Q: The target is bacterial 3-dehydroquinate dehydratase: MKRIVIINGPNLDRLGIREPSIYGDQTLTDLENLLTEEAEDLGVQVQFYQSNHEGFIIDEIGEYADSEVFGLIINPGALTHTSLALHDALAGCDLPTIEVHISNIYRREEIRKHSLTAPACIGVISGLGFDGYVAALRHLSKLD

The starting binder is a nanobody, with both chains numbered sequentially: EVQLVESGGGLVQAGGSLRLSCVASGINFSAAAMAWYRQPPGNERDWVATIIQGRIDYADSVKGRFTVSRDNAKNTLYLQMNSLEPEDTATYYCWDMDLDIWGQGTLVTVSS

Computed backbone of the complex, before any changes:
Amino acid sequence: MKRIVIINGPNLDRLGIREPSIYGDQTLTDLENLLTEEAEDLGVQVQFYQSNHEGFIIDEIGEYADSEVFGLIINPGALTHTSLALHDALAGCDLPTIEVHISNIYRREEIRKHSLTAPACIGVISGLGFDGYVAALRHLSKLD
Amino acid sequence: EVQLVESGGGLVQAGGSLRLSCVASGINFSAAAMAWYRQPPGNERDWVATIIQGRIDYADSVKGRFTVSRDNAKNTLYLQMNSLEPEDTATYYCWDMDLDIWGQGTLVTVSS
């Protein structure tokens, strides 16, 4: 059974923790529940990790590379734009990885298309909210 | 609770200046990817500036007149607007890119 790890970067533990009357209250726990249900339907296992710290994320990726993890889904948060070290960790782990963003990070072509981490990934999904994670999970479940 | 609150808008004469604030609570502010947008009356929201850690980028229409800064101790993002023109009239919003949340906006009116 494939094991797929979903990694969420800085501030993504704060999803849905805002005034509920203005927006929906979809939290990180709601995402994790959604992906767990989708994983059961797909016949795969999911594992979740979130950190606000670059080094912790890099260390976890190194451990996944030495384990039975099949692939990664990562929302790097702001590290998308700043972390060559994260890029190198993803490239070095040799796991198929899909980068995901809740918002459309490409609204301003020149400013937002610079993802330092995307070149280490097999694909990028941006601007589809939680559906982006679901799509990534479905894609990885079909890989062999 | 995650919240973005803009303030500092108002009425100003052409050529004048205003400083807008966006107070961000409930996030790790120093790690956030933030932006300023504006919505002129009857138009779509336009990008003004983005700040990601130490990198700041500006739209051509405001470059040289507007300056973004941050105060991490106050969790506050600033937009200093100088040499204001009537075309700068808009509701100004701050945005957290990774969480996809917006503030309520603050209205800036520039009279000729």

Where does it sit?

A: It covers the target's P10 to E19 stretch, the region around A78 and H81, and the segment from I102 to H114, a mix of loops and helices. The structures and binding effects here are all computed, so they may be mistaken.

Q: What do N28T and A31L do in CDR1?

A: They are predicted to be advantageous, and this mutant becomes the incumbent. Threonine preserves the binder's backbone hydrogen bond to target N11. Where alanine only grazed the surface, leucine rests against target P10 and N52. Its longer reach may help, though the two mutations came together.

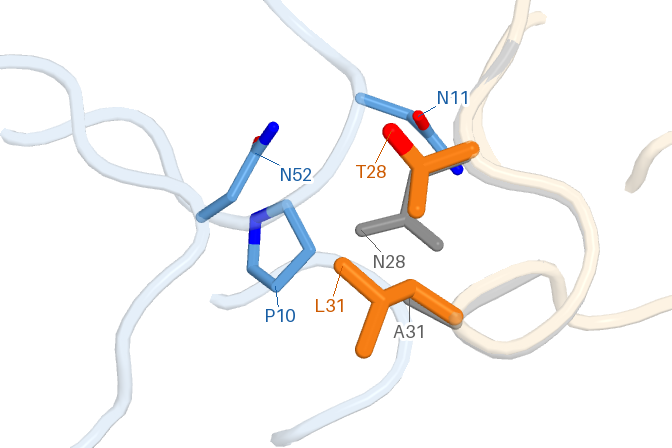
N28T and A31L near target P10, N11 and N52, with old side chains gray, new ones orange and target residues blue. In every panel, a dashed line is a polar contact in that particular model; the description keeps to bonds found in a majority of the models.

Q: And G26L with L31V, also in CDR1?

A: That pair is predicted to be severely damaging. No reliable binding arrangement emerges. In the incumbent, G26 hydrogen-bonds through its backbone to target R14. Leucine could restrict that backbone, and the shorter valine could fall short of target P10 and N52.

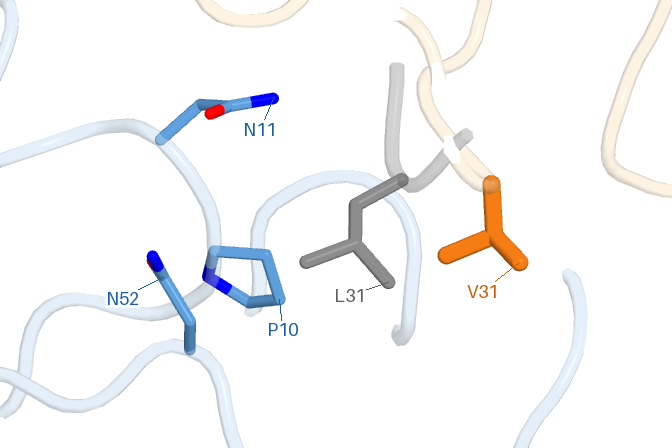
L31V laid onto the incumbent's pose, beside target P10, N11 and N52.

Q: What about D57K in CDR2 with I101R in CDR3?

A: Heavy damage is predicted, and the nanobody cannot be placed with confidence. Binder D57 has no stable contact to lose, but I101 lies against target R18, so arginine there might be repelled by the like charge.

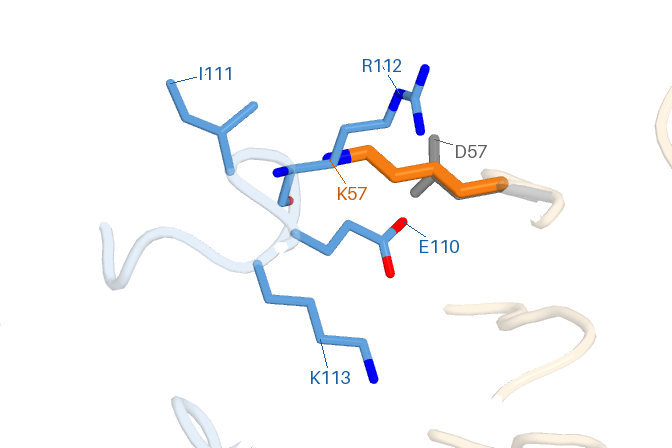
D57K laid onto the incumbent's pose, near target E110, I111, R112 and K113.

Q: How do Q53G and R55L fare in CDR2?

A: The mutant is predicted to be advantageous and takes over as incumbent. Glycine gives up glutamine's contact with target T82, while leucine meets target H81, where arginine had no lasting partner. A nonpolar side chain plausibly suits the histidine ring. Elsewhere, binder V2 gains a backbone hydrogen bond with target E19 and binder Y37 engages target E109, although binder M97 leaves target I105.

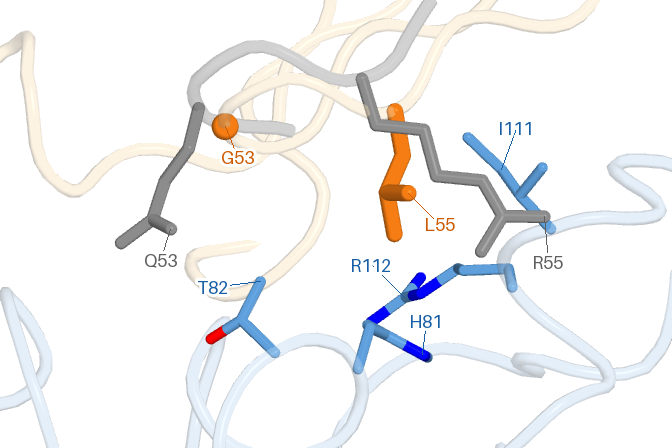
Q53G and R55L near target H81, T82, I111 and R112.

Q: What happens with D57I in CDR2 and I101Y in CDR3?

A: These are predicted to be advantageous, so both are carried forward. Binder D57, which by now touches target I111 and hydrogen-bonds to the E110 backbone, becomes an isoleucine nestled against E110, I111 and H114. Removing an acid beside a glutamate may help. Tyrosine keeps the contact with target R18 and adds a hydrogen bond to the G16 backbone. Binder L55 now leans on target H114 and binder I52 reaches target A78, while contacts with target E109 disappear.

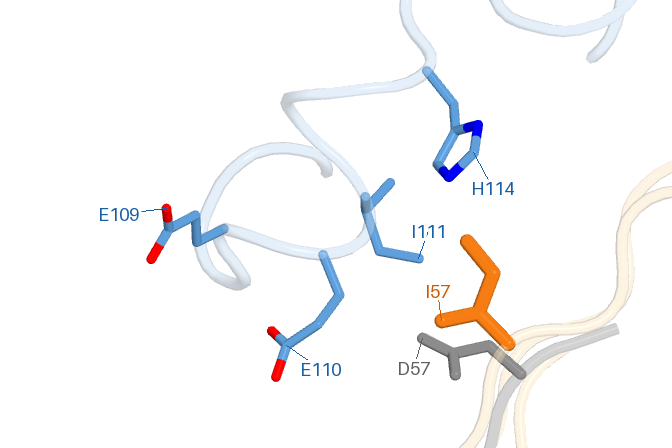
D57I beside target E109, E110, I111 and H114.

Q: And L55T in CDR2 with W95R in CDR3?

A: The prediction is that they are very damaging. Arginine forms a salt bridge with target E110, but tryptophan's packing against S103 is gone, and threonine lets go of target H114. Neighboring binder residues lose contacts too. A new charge pair apparently cannot make up for that lost packing.

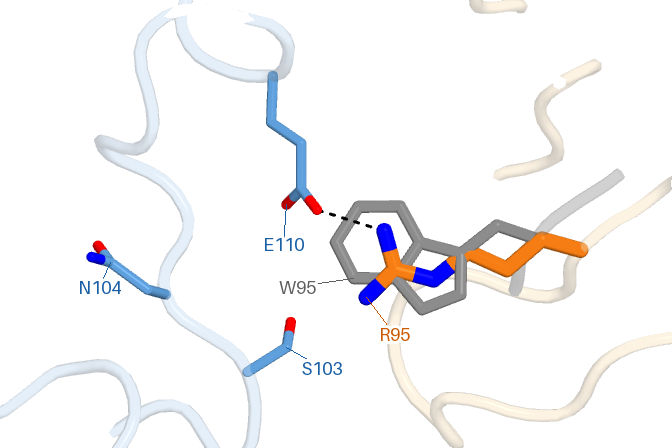
W95R near target S103, N104 and E110.

Q: What of I52H in CDR2 with Y101W in CDR3?

A: This combination is predicted to be strongly damaging. Histidine stays on target H81 but trades A78 for H114. Tryptophan still covers target R18, yet lacks tyrosine's hydrogen bond to the G16 backbone. Either loss could matter.

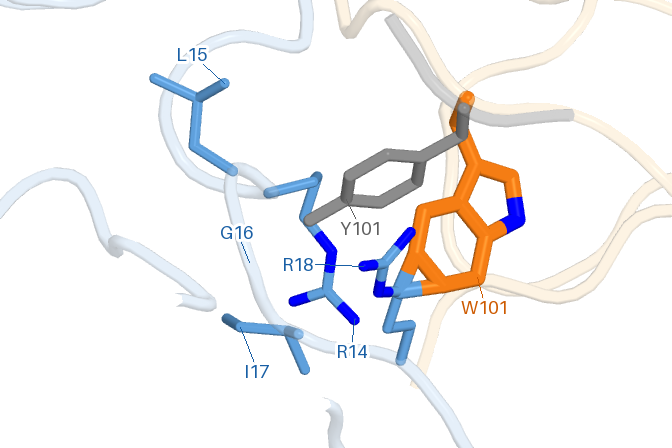
Y101W beside target R14 through R18.

Q: How about G26W in CDR1 with W95N in CDR3?

A: They are predicted to do major damage, leaving the complex without a dependable model. A bulky ring replaces the binder glycine at target R14, and a small amide replaces the ring against target S103. Crowding at one site and a gap at the other are both plausible.

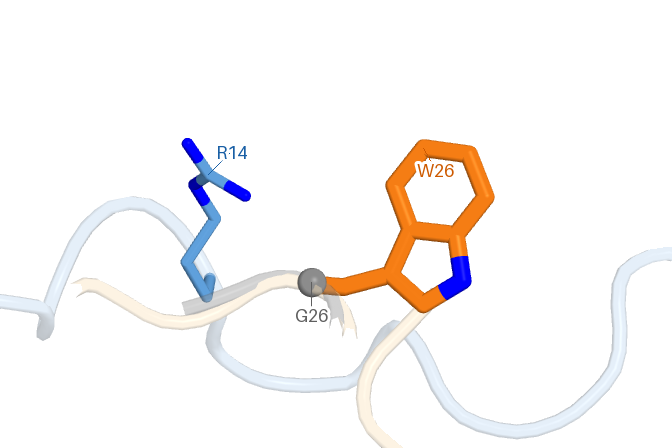
G26W next to target R14.

Q: What do T28I and L31S do in CDR1?

A: They are predicted to be tolerated, with essentially no change, and the incumbent stays. Isoleucine retains the backbone bond to target N11 and picks up N52, while serine only brushes target P10, N11 and A78. The new contact may offset leucine's loss, or binder position 31 may simply be forgiving.

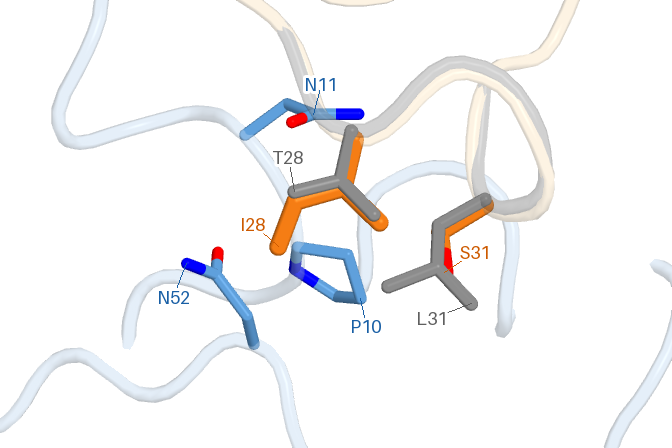
T28I and L31S near target P10, N11 and N52.

Q: And G26D in CDR1 with L55A in CDR2?

A: A very damaging effect is predicted. Aspartate keeps the backbone bond to target R14, but binder V2 loses its hold on target R18 and E19, and binder I27 leaves target N11. That hints at disturbance around the former glycine. Alanine, meanwhile, no longer reaches target H114.

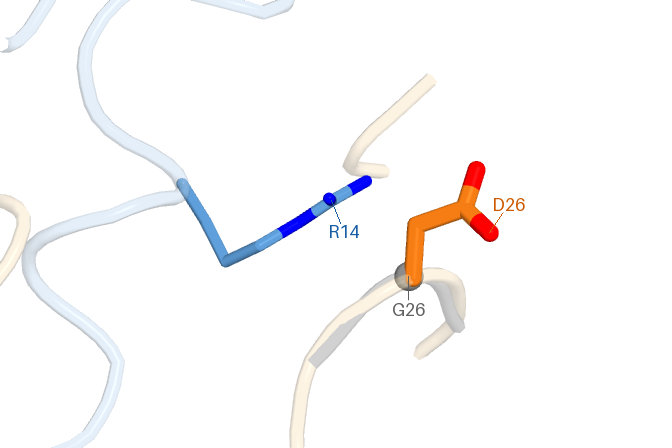
G26D next to target R14.

Q: What about L99Y and Y101A in CDR3?

A: Together they are predicted to be highly damaging. The binder's placement becomes uncertain. Its L99 normally tucks among target L12, R14 and L15, where tyrosine may be too large, and alanine cannot reproduce tyrosine's contacts with target G16 and R18.

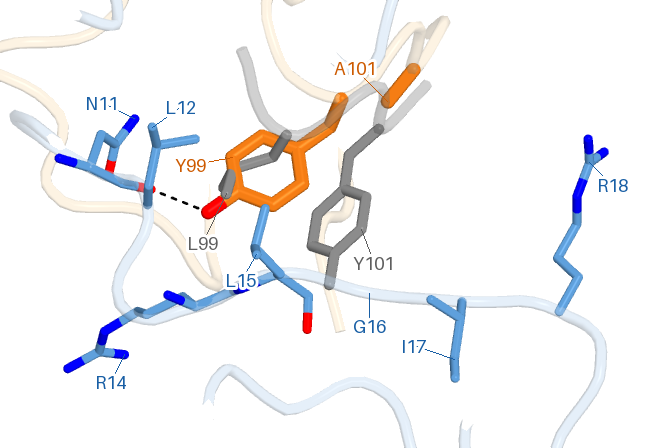
L99Y and Y101A near target N11, L12 and R14 through R18.

Q: How do T50I in CDR2 and D100E in CDR3 fare?

A: The mutant is predicted to be badly damaging. Both positions keep their partners, target I111 and S103 respectively. Binder I57 loses target H114, but binder D46 gains a salt bridge with target R108, and binder Y101 adds hydrogen bonds. The contacts do not explain so large a drop.

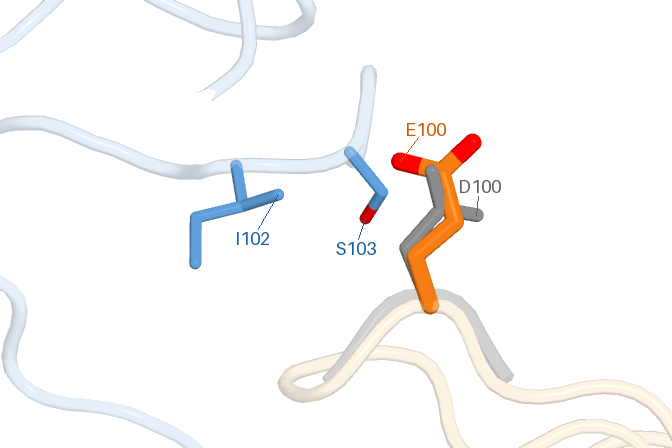
D100E beside target I102 and S103.

Q: And I57K in CDR2 with D98G in CDR3?

A: Severe damage is the prediction, with no trustworthy docked structure. Lysine puts a charge where isoleucine fits against target E110, I111 and H114. Glycine removes the aspartate that lies on target G77 and hydrogen-bonds to the A78 backbone. Two anchors may be weakened at once.

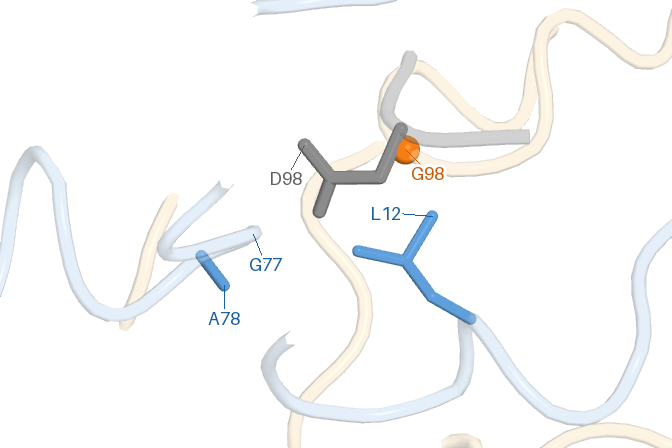
D98G laid onto the incumbent's pose, near target L12, G77 and A78.

Q: What happens with G26A and L31S in CDR1?

A: They are predicted to be damaging, though not drastically. Alanine keeps the backbone bond to target R14, and serine touches target P10 but not N52. Since L31S is tolerated alongside T28I, suspicion falls on the alanine, unless T28I was compensating.

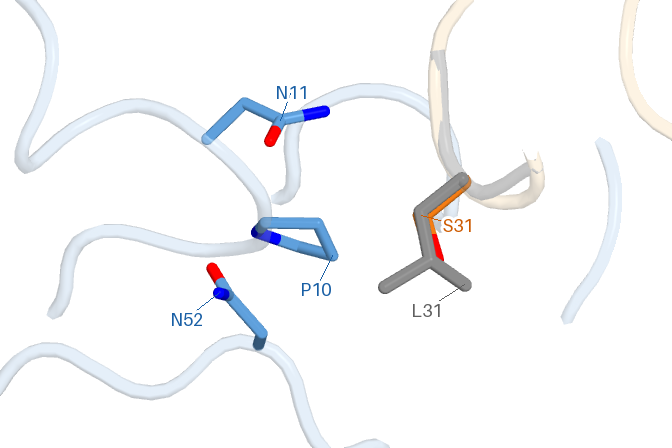
L31S near target P10, N11 and N52.

Q: What of L55Y and I57R in CDR2?

A: These mutations are predicted to be deeply damaging. The nanobody shifts, with tyrosine meeting target F130 and arginine forming a salt bridge to target D30. Both abandon target H114, and binder T50 leaves target I111. The larger side chains seem not to fit the original patch.

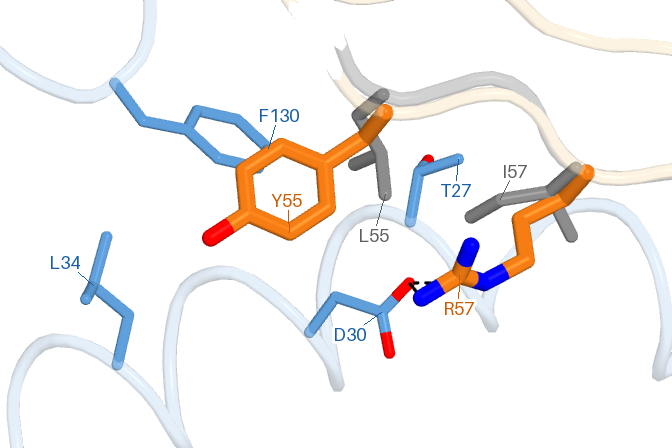
L55Y and I57R with the old binder laid onto the new pose, near target T27, D30, L34 and F130.

Q: And I52E with G53N in CDR2?

A: The pair is predicted to be very damaging, and no convincing pose is found. Glutamate brings a charge to isoleucine's place against target A78 and H81, which could be costly to bury. Asparagine adds bulk where glycine just skims target T82.

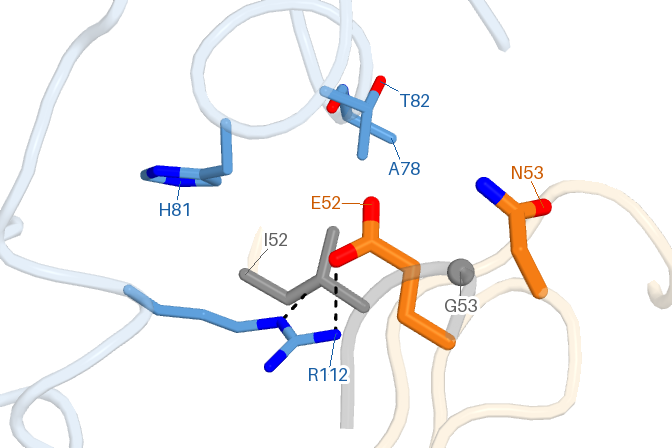
I52E and G53N near target A78, H81, T82 and R112.

Q: How about G26K in CDR1 with D98I in CDR3?

A: Those are predicted to be strongly damaging, with the binding mode unresolved. Lysine brings positive charge near target R14 and removes glycine's flexibility. Isoleucine's side chain cannot hydrogen-bond to the target's A78 backbone. Either could be responsible.

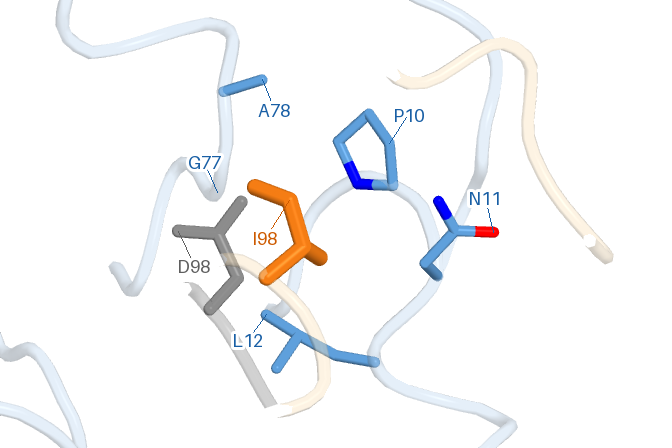
D98I laid onto the incumbent's pose, near target P10, N11, L12, G77 and A78.

Q: Which design comes out best?

A: The incumbent carrying N28T, A31L, Q53G, R55L, D57I and I101Y, which is predicted to bind far better than the start, with a confidently modelled interface: EVQLVESGGGLVQAGGSLRLSCVASGITFSLAAMAWYRQPPGNERDWVATIIGGLIIYADSVKGRFTVSRDNAKNTLYLQMNSLEPEDTATYYCWDMDLDYWGQGTLVTVSS

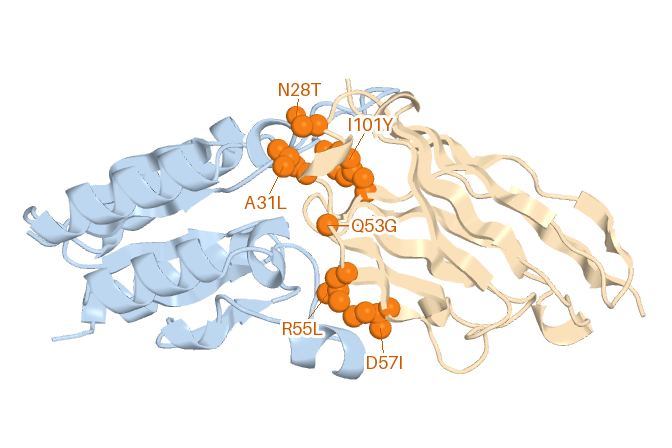
The final complex, with the target pale blue, the binder pale orange and side chains differing from the start as orange spheres.

Q: What does this target want from a binder?

A: The predictions favor aliphatic side chains at binder positions 52, 55 and 57, covering target A78, H81, E110, I111 and H114. In CDR3 they favor W95 against target S103, D98 bonding to the A78 backbone, L99 among target L12, R14 and L15, and Y101 spanning target G16 and R18. Backbone hydrogen bonds from binder V2, G26, T28 and M97 complete the interface. Glycine looks safest at 26, while 28 and 31 appear more permissive.

They disfavor shrinking the CDR3 anchors, adding charge to the CDR2 patch and trading packing for salt bridges. Because the mutations come in pairs, each single-position preference remains an inference.